User: What is the target?

Advisor: It is an X8 domain-containing protein from Lupinus angustifolius, or possibly one domain of it. The binder is a nanobody.

User: Here are the sequences, each numbered sequentially rather than by an antibody scheme.

Target: MGSCNSSSWCIAKYLANDTELKNNILYVCDFLDDCKLIQPGGSCFIPDTLINHASVVMNEYYAKKGRNTWNCYFSGSGLITQSDPSYGSCKYA

Starting nanobody: DVQLQESGGGSVQAGGSLTLSCTASGLISRVIRMGWYRQAPGKERELIATIWRAGFILYKDSVQGRFIITRDNTGDNTKSTVTLQMNRLKPEDTAVYYCNTRDRNPGVETWGQGTRVTVSS

Here is the predicted structure of the unmutated complex.
């Protein structure tokens, strides 16, 4: 009973600094033209932290680009995981 | 092409407020975000605030809570105006502030001529 078509996800590394996280959000949201998931009222807004918001949108990018390893590089700040990072209302693509 | 018209700015004492305005016209259907960068003498240009077409906003940490960016899309689909309300200004906010638009096409941006803001102690 599979709930998801993906076998991997991209998240921000625990030690990524705020500058890296902001740059990742800027980059991805420019690409996506829409970061509704991490806006107030979005399904992934809470918790309201840079690392949470960056992880969500980095994975959106990763999934949309085809889940290749280089799509999660983000200047060394991305981590590919085989564990679904979804939580509560926030479903990672 | 996108054309930018900037207004606002000037001199104020510390603790004061100023409002900057920037209106984009022309080929604005491809603009994905508008915002403000600033550059103090001898420093690199830095992002202060930006608002995406869908309403997502990102601020520089040191201005969060003091500066408010808003977007006005009333009535005129040929123009887009953003406003930067700058409150509780500090001398370190002194800089030239540049309006910026980012196009959907990567690497394509338009920059305003710059608006000088001076905050005296």
């Amino acid at each position: 009973m599979g709930s998801c078509n993906s076998s991997s996800w991209c998240i921000a590394k625990y030690l990524a600094n705020d500058t890296e996280l902001k740059n990742n959000i800027l980059y991805v949201c420019d690409f996506l033209d829409d970061c509704k998931l991490i806006q107030p009222g979005g399904s992934c807004f809470i918790p309201d932290t840079l690392i949470n918001h960056a992880s969500v949108v980095m994975n959106e990018y990763y999934a949309k680009k085809g889940r290749n390893t280089w799509n999660c590089y983000f200047s060394g700040s991305g981590l590919i995981t085989q564990s679904d990072p979804s939580y509560g209302s926030c479903k990672y693509a | 092409d996108v054309q930018l018209q900037e207004s606002g700015g000037g001199s104020v004492q510390a603790g004061g407020s100023l409002t900057l305005s920037c209106t984009a016209s022309g080929l604005i259907s491809r603009v994905i975000r508008m915002g403000w960068y600033r550059q103090a003498p001898g420093k690199e240009r830095e992002l202060i605030a930006t608002i995406w077409r869908a309403g997502f906003i990102l601020y520089k940490d040191s201005v969060q809570g003091r500066f408010i960016i808003t977007r006005d899309n009333t009535g005129d689909n040929t123009k887009s105006t953003v406003t930067l309300q700058m409150n509780r200004l500090k001398p370190e906010d002194t800089a030239v502030y540049y309006c910026n638009t980012r196009d959907r096409n990567p690497g394509v941006e338009t920059w305003g001529q710059g608006t000088r803001v001076t905050v005296s102690s």

What is the site like?

Advisor: All structures and binding outcomes here are computational estimates, and none has been measured. The target offers a hydrophobic patch of Ile25, Leu26, Cys29 and Ile38, bordered by Lys22, Gln39 and the acidic Asp30, Asp33 and Asp34. The nanobody covers the patch mainly with CDR2, while arginines from CDR1 and CDR3 meet the acidic edge.

User: How does Arg53Tyr in the nanobody's CDR2 fare?

Advisor: It ranks worse than the starting design. Neither side chain holds a steady contact with the target, so contacts don't explain this. Losing a positive charge near an acidic surface may matter.

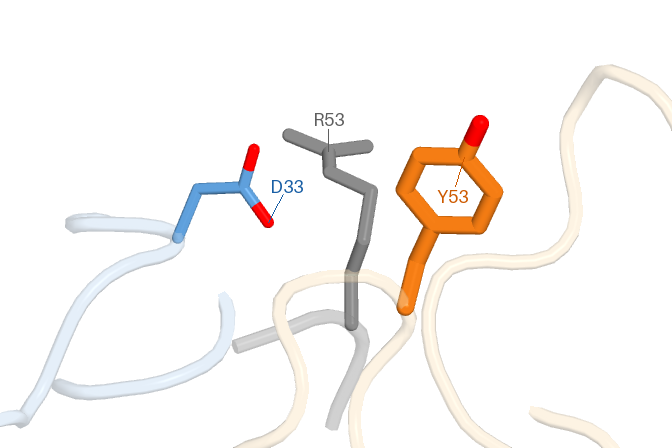
Arg53Tyr near target Asp33, with the old side chain gray, the new one orange and target residues blue. In every panel, a dashed line is a polar contact in that particular model; some don't hold up in repeat predictions, and the text doesn't count them.

User: And Arg33Met, in CDR1?

Advisor: That is predicted to destabilize the complex severely. Arg33 lies against target Asp30 and forms a salt bridge with it, whereas the mutant has no reliable placement. Methionine is long but uncharged, which suggests that the charge matters.

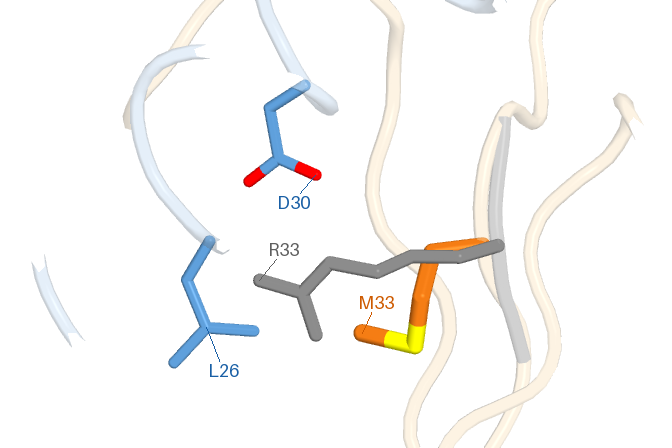
Arg33Met overlaid on the earlier pose, with target Leu26 and Asp30.

User: What about Ile32Pro, Trp52Tyr, Ala54Ser and Phe56Ile together?

Advisor: This mutant ranks far worse and cannot be placed with confidence. In the starting design, Ile32 rests on target Asp30, Ala54 on target Asp34, and the rings of Trp52 and Phe56 on the hydrophobic patch. Shrinking both aromatics could leave that patch poorly covered, but no single mutation can be blamed.

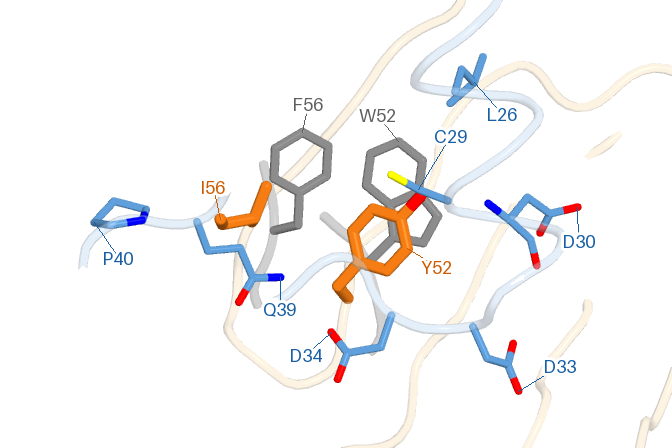
Trp52Tyr and Phe56Ile with target Leu26, Cys29, Asp30 and Gln39.

User: What does Tyr59Met do in CDR2?

Advisor: It ranks about the same, so the starting design remains the running best. Tyr59 hydrogen-bonds to target Lys22 through its backbone, while methionine only brushes that residue. The aromatic ring appears to contribute little.

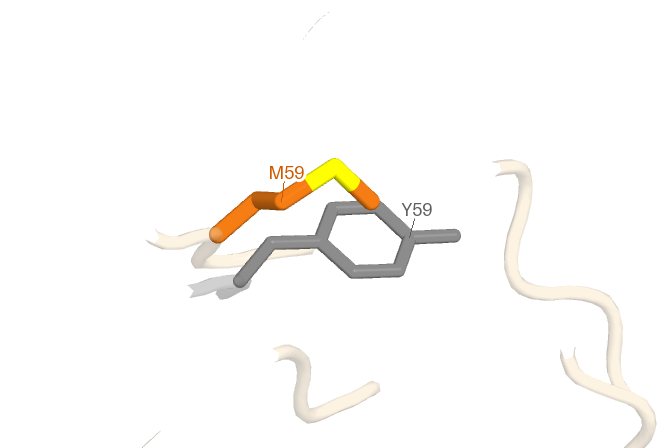
Tyr59Met, with no target residue close enough to be drawn.

User: How about combining Arg33Thr, Gly55Ala, Phe56Tyr and Arg102Gly?

Advisor: Expect a much weaker binder, with no dependable pose. Arg33 and CDR3's Arg102 both form salt bridges with target Asp30, and their replacements cannot. That is a plausible cause, though the CDR2 mutations, near target Gln39, are not separated from it.

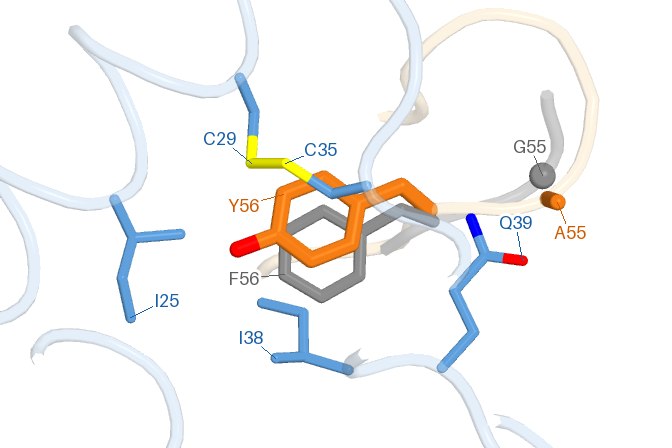
Phe56Tyr and Gly55Ala overlaid on the earlier pose, with target Ile25, Ile38 and Gln39.

User: And Leu58Asn, in CDR2?

Advisor: It is expected to reduce affinity sharply. Leu58 sits against target Leu26, and with asparagine the pose becomes uncertain. A polar amide is probably a poor partner for that nonpolar surface.

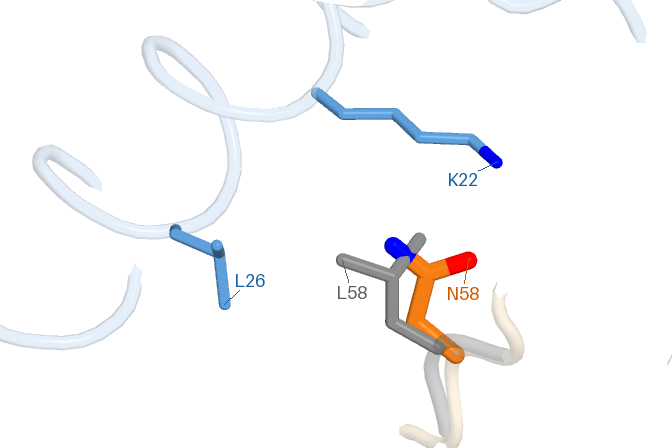
Leu58Asn overlaid on the earlier pose, with target Lys22 and Leu26.

User: What happens with Ala54Gly, in the same loop?

Advisor: It is predicted to stabilize the complex and becomes the running best. Alanine rests on target Asp34, whereas glycine makes a backbone hydrogen bond to target Gln39. The nanobody's Arg104 also gains packing against target Asp33. Removing the methyl group may let the loop bend or approach more closely.

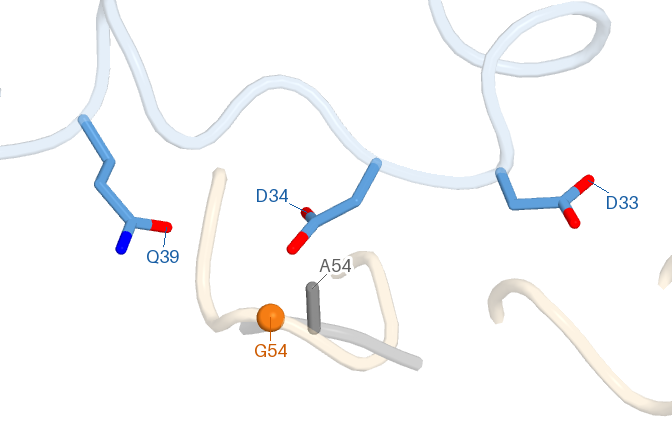
Ala54Gly with target Asp33, Asp34 and Gln39.

User: Building on that, what about Ile32Lys, Trp52Arg, Gly54Leu and Tyr59Glu?

Advisor: The combination ranks far worse, and no convincing pose emerges. In the running best, Trp52 covers target Leu26 and Cys29, a surface that may suit charged arginine poorly. The mutations also disturb positions facing target Asp33, Gln39 and Lys22, so the cause stays unresolved.

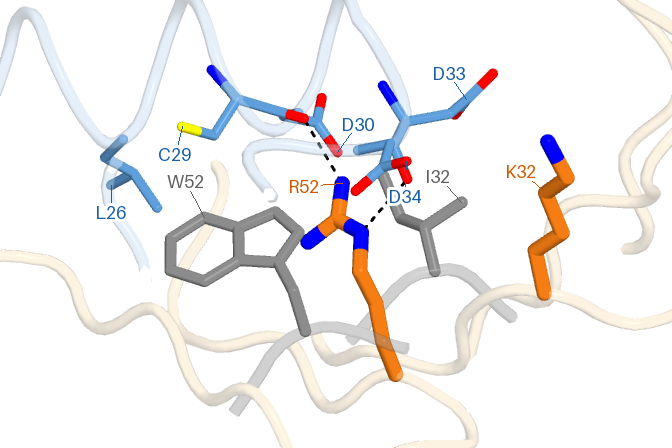
Trp52Arg and Ile32Lys with target Leu26, Cys29, Asp30 and Asp33.

User: And Gly54Leu alone?

Advisor: A weaker binder is expected. Leucine leans on target Asp34 and gives up the backbone hydrogen bond to target Gln39. The nanobody's Arg53 gains a salt bridge with target Asp33, but Arg104 loses its packing there. As with alanine, a side chain seems to hinder the loop's fit.

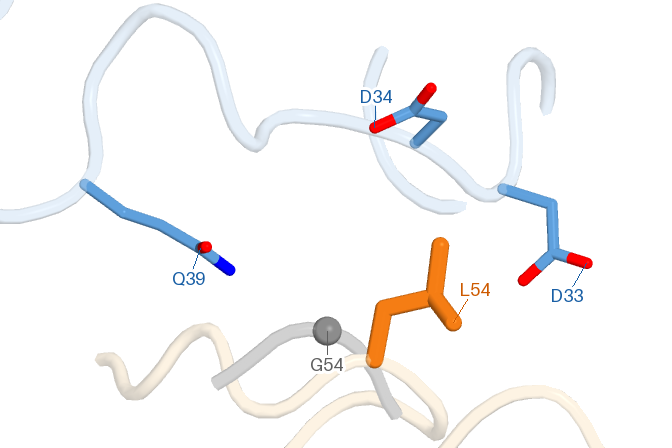
Gly54Leu with target Asp33, Asp34 and Gln39.

User: What does Phe56Arg do in CDR2?

Advisor: It is predicted to destabilize the complex greatly. Phe56 nestles against target Ile25, Ile38 and Gln39, while the arginine mutant has no trustworthy pose. Burying a charge beside the isoleucines is probably costly.

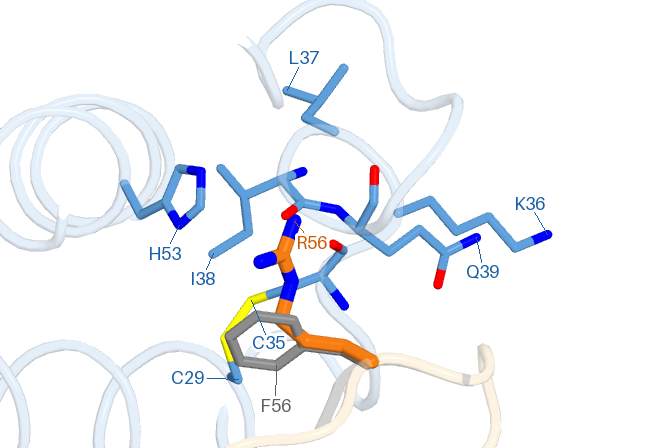
Phe56Arg overlaid on the earlier pose, with target Cys29, Ile38, Gln39 and His53.

User: How does Gly54Ser compare?

Advisor: It ranks worse than the running best. Serine hydrogen-bonds to target Gln39, replacing glycine's backbone bond, and the nanobody's Ile32 loses its packing on target Asp33. Glycine outranks alanine, leucine and serine here, which points to a need for space or backbone flexibility.

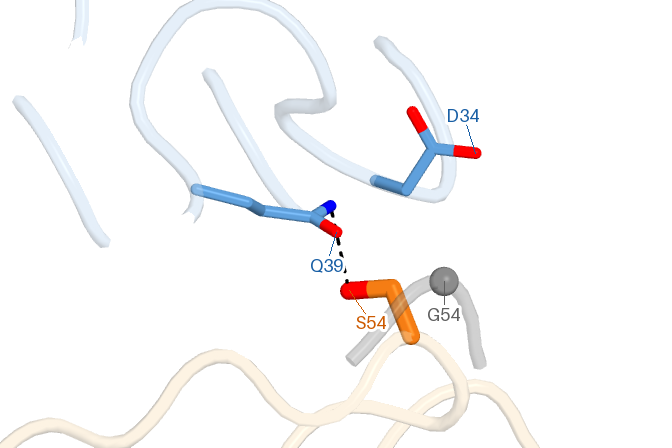
Gly54Ser with target Asp34 and Gln39.

User: What about Ile32Asp, in CDR1?

Advisor: Affinity is expected to fall steeply. Ile32 lies against target Asp33, and the mutant cannot be positioned reliably. The new carboxylate would face target Asp30 and Asp33, so repulsion is a likely reason.

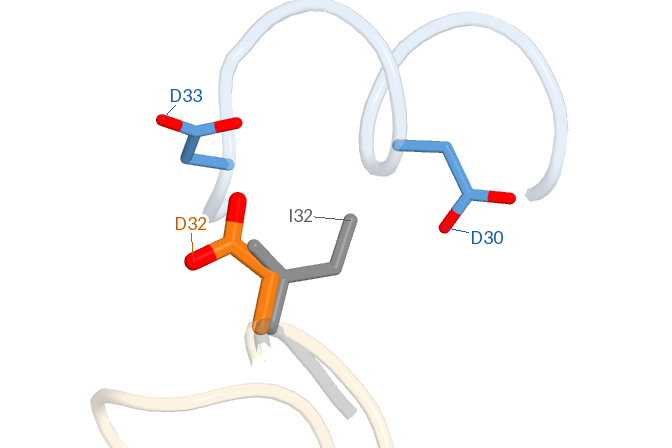
Ile32Asp overlaid on the earlier pose, with target Asp30 and Asp33.

User: And Leu58Arg?

Advisor: This ranks far worse, leaving the binding mode uncertain. In the running best, Leu58 fits against target Lys22 and Leu26. Arginine would bring a like charge toward the lysine and, like asparagine, a polar group toward the leucine. The position seems to need a hydrophobic side chain.

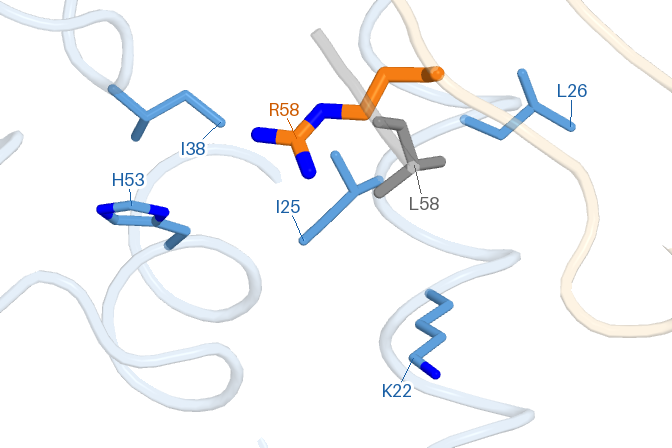
Leu58Arg with target Lys22, Ile25 and Leu26.

User: What comes of Ile32Leu?

Advisor: It is expected to enhance affinity greatly and becomes the running best. Isoleucine presses on target Asp33, whereas leucine only grazes target Cys29 and Asp30, so its own contacts hardly explain the gain. However, the nanobody's Gly55 acquires a backbone hydrogen bond to target Gln39. Moving the side chain's branch point may let CDR2 settle better.

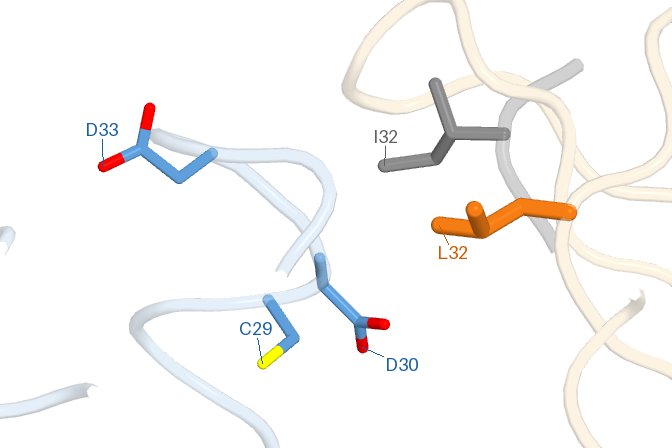
Ile32Leu with target Cys29, Asp30 and Asp33.

User: How does Asp103Leu in CDR3 fare?

Advisor: It is predicted to destabilize the complex. Neither residue touches the target consistently, yet the nanobody's Gly55 and Phe56 lose their backbone hydrogen bonds to target Gln39. The effect looks indirect, perhaps a shift in how the nanobody sits.

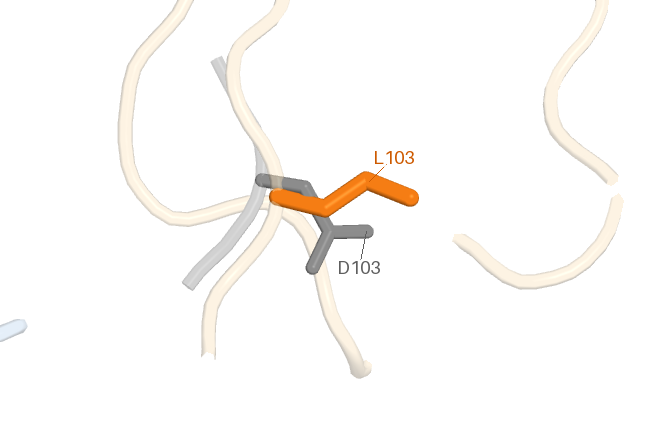
Asp103Leu, with no target residue near enough to be drawn.

User: What about Phe56Tyr, Ile57Lys, Asp103Leu and Asn105Asp together?

Advisor: This mutant ranks better and becomes the running best, carrying all four mutations. Tyr56 keeps phenylalanine's contacts with target Ile25, Ile38, Gln39 and His53, reaches target Phe45, and adds a hydrogen bond to that histidine. The nanobody's Arg33 also gains packing on target Leu26.

Positions 57 and 103 have no steady target contact before or after, and Asp105 only skims target Asp33. Tyrosine's hydroxyl is an appealing explanation, but no mutant isolates it. Asp103Leu ranks worse alone, so it may simply be tolerated here.

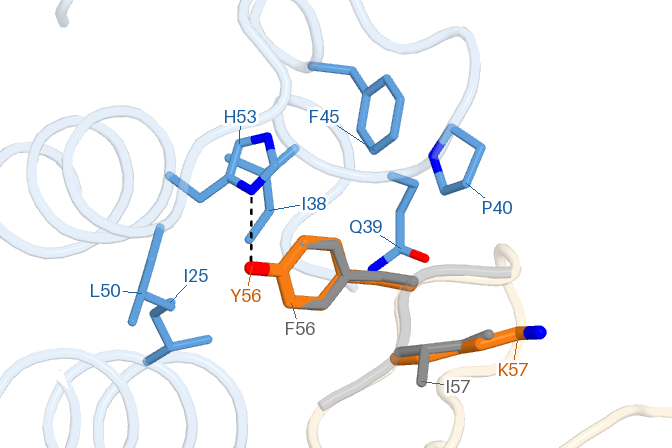
Phe56Tyr and Ile57Lys with target Ile25, Ile38, Gln39, Phe45 and His53.

User: And Tyr56Arg?

Advisor: The prediction is a far weaker binder, without a credible pose. The mutation removes the ring that fits among target Ile25, Ile38 and Phe45, along with the hydroxyl near target His53. Together with Phe56Arg, it suggests that this largely nonpolar spot prefers an aromatic to a charge.

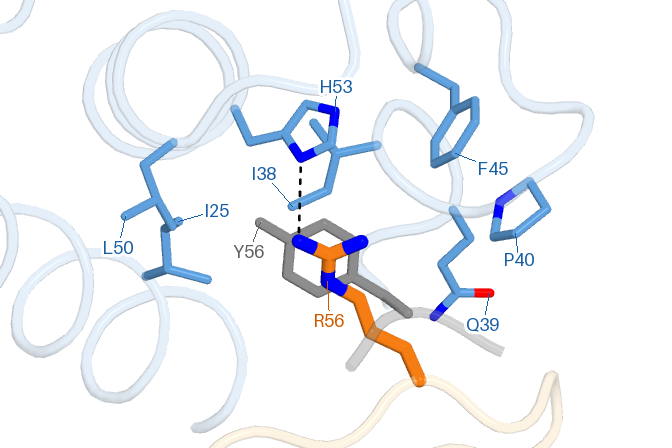
Tyr56Arg with target Ile25, Ile38, Phe45 and His53.

User: Which design is best overall?

Advisor: The one carrying Ile32Leu, Ala54Gly, Phe56Tyr, Ile57Lys, Asp103Leu and Asn105Asp. It ranks far better than the start, and its interface is predicted with confidence.

Final nanobody: DVQLQESGGGSVQAGGSLTLSCTASGLISRVLRMGWYRQAPGKERELIATIWRGGYKLYKDSVQGRFIITRDNTGDNTKSTVTLQMNRLKPEDTAVYYCNTRLRDPGVETWGQGTRVTVSS

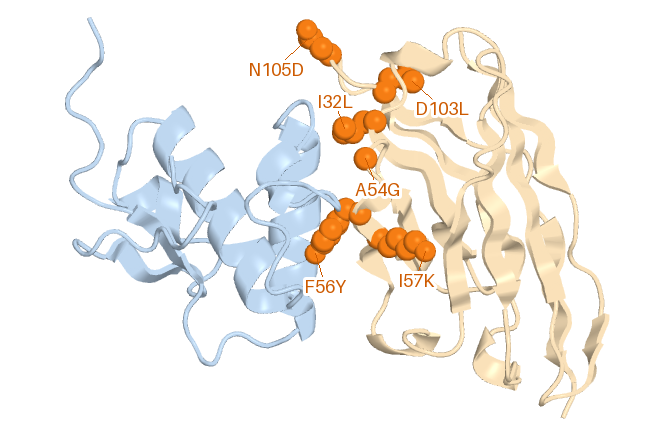
The whole final complex, with the target pale blue, the nanobody pale orange and side chains that differ from the start as orange spheres.

User: What does this target want from a binder?

Advisor: The predictions favor hydrophobic coverage by CDR2. That means an aromatic at nanobody position 56, where tyrosine can also hydrogen-bond to target His53, and Leu58 against target Ile25 and Lys22. Trp52 and framework Leu47 cover target Leu26, though neither is changed alone.

They also favor glycine at position 54, which joins Gly55 and Tyr56 in offering backbone hydrogen bonds to target Gln39. At the acidic edge, the best design has Leu32 against target Asp33, with Arg33 and Arg102 forming salt bridges to target Asp30. At the other edge, the nanobody's Asp61, Gln64 and the backbone of Tyr59 engage target Lys22.

The predictions argue against arginine at position 56, polar or charged residues at 58, aspartate at 32, added bulk at 54, and removing the positive charge at 33.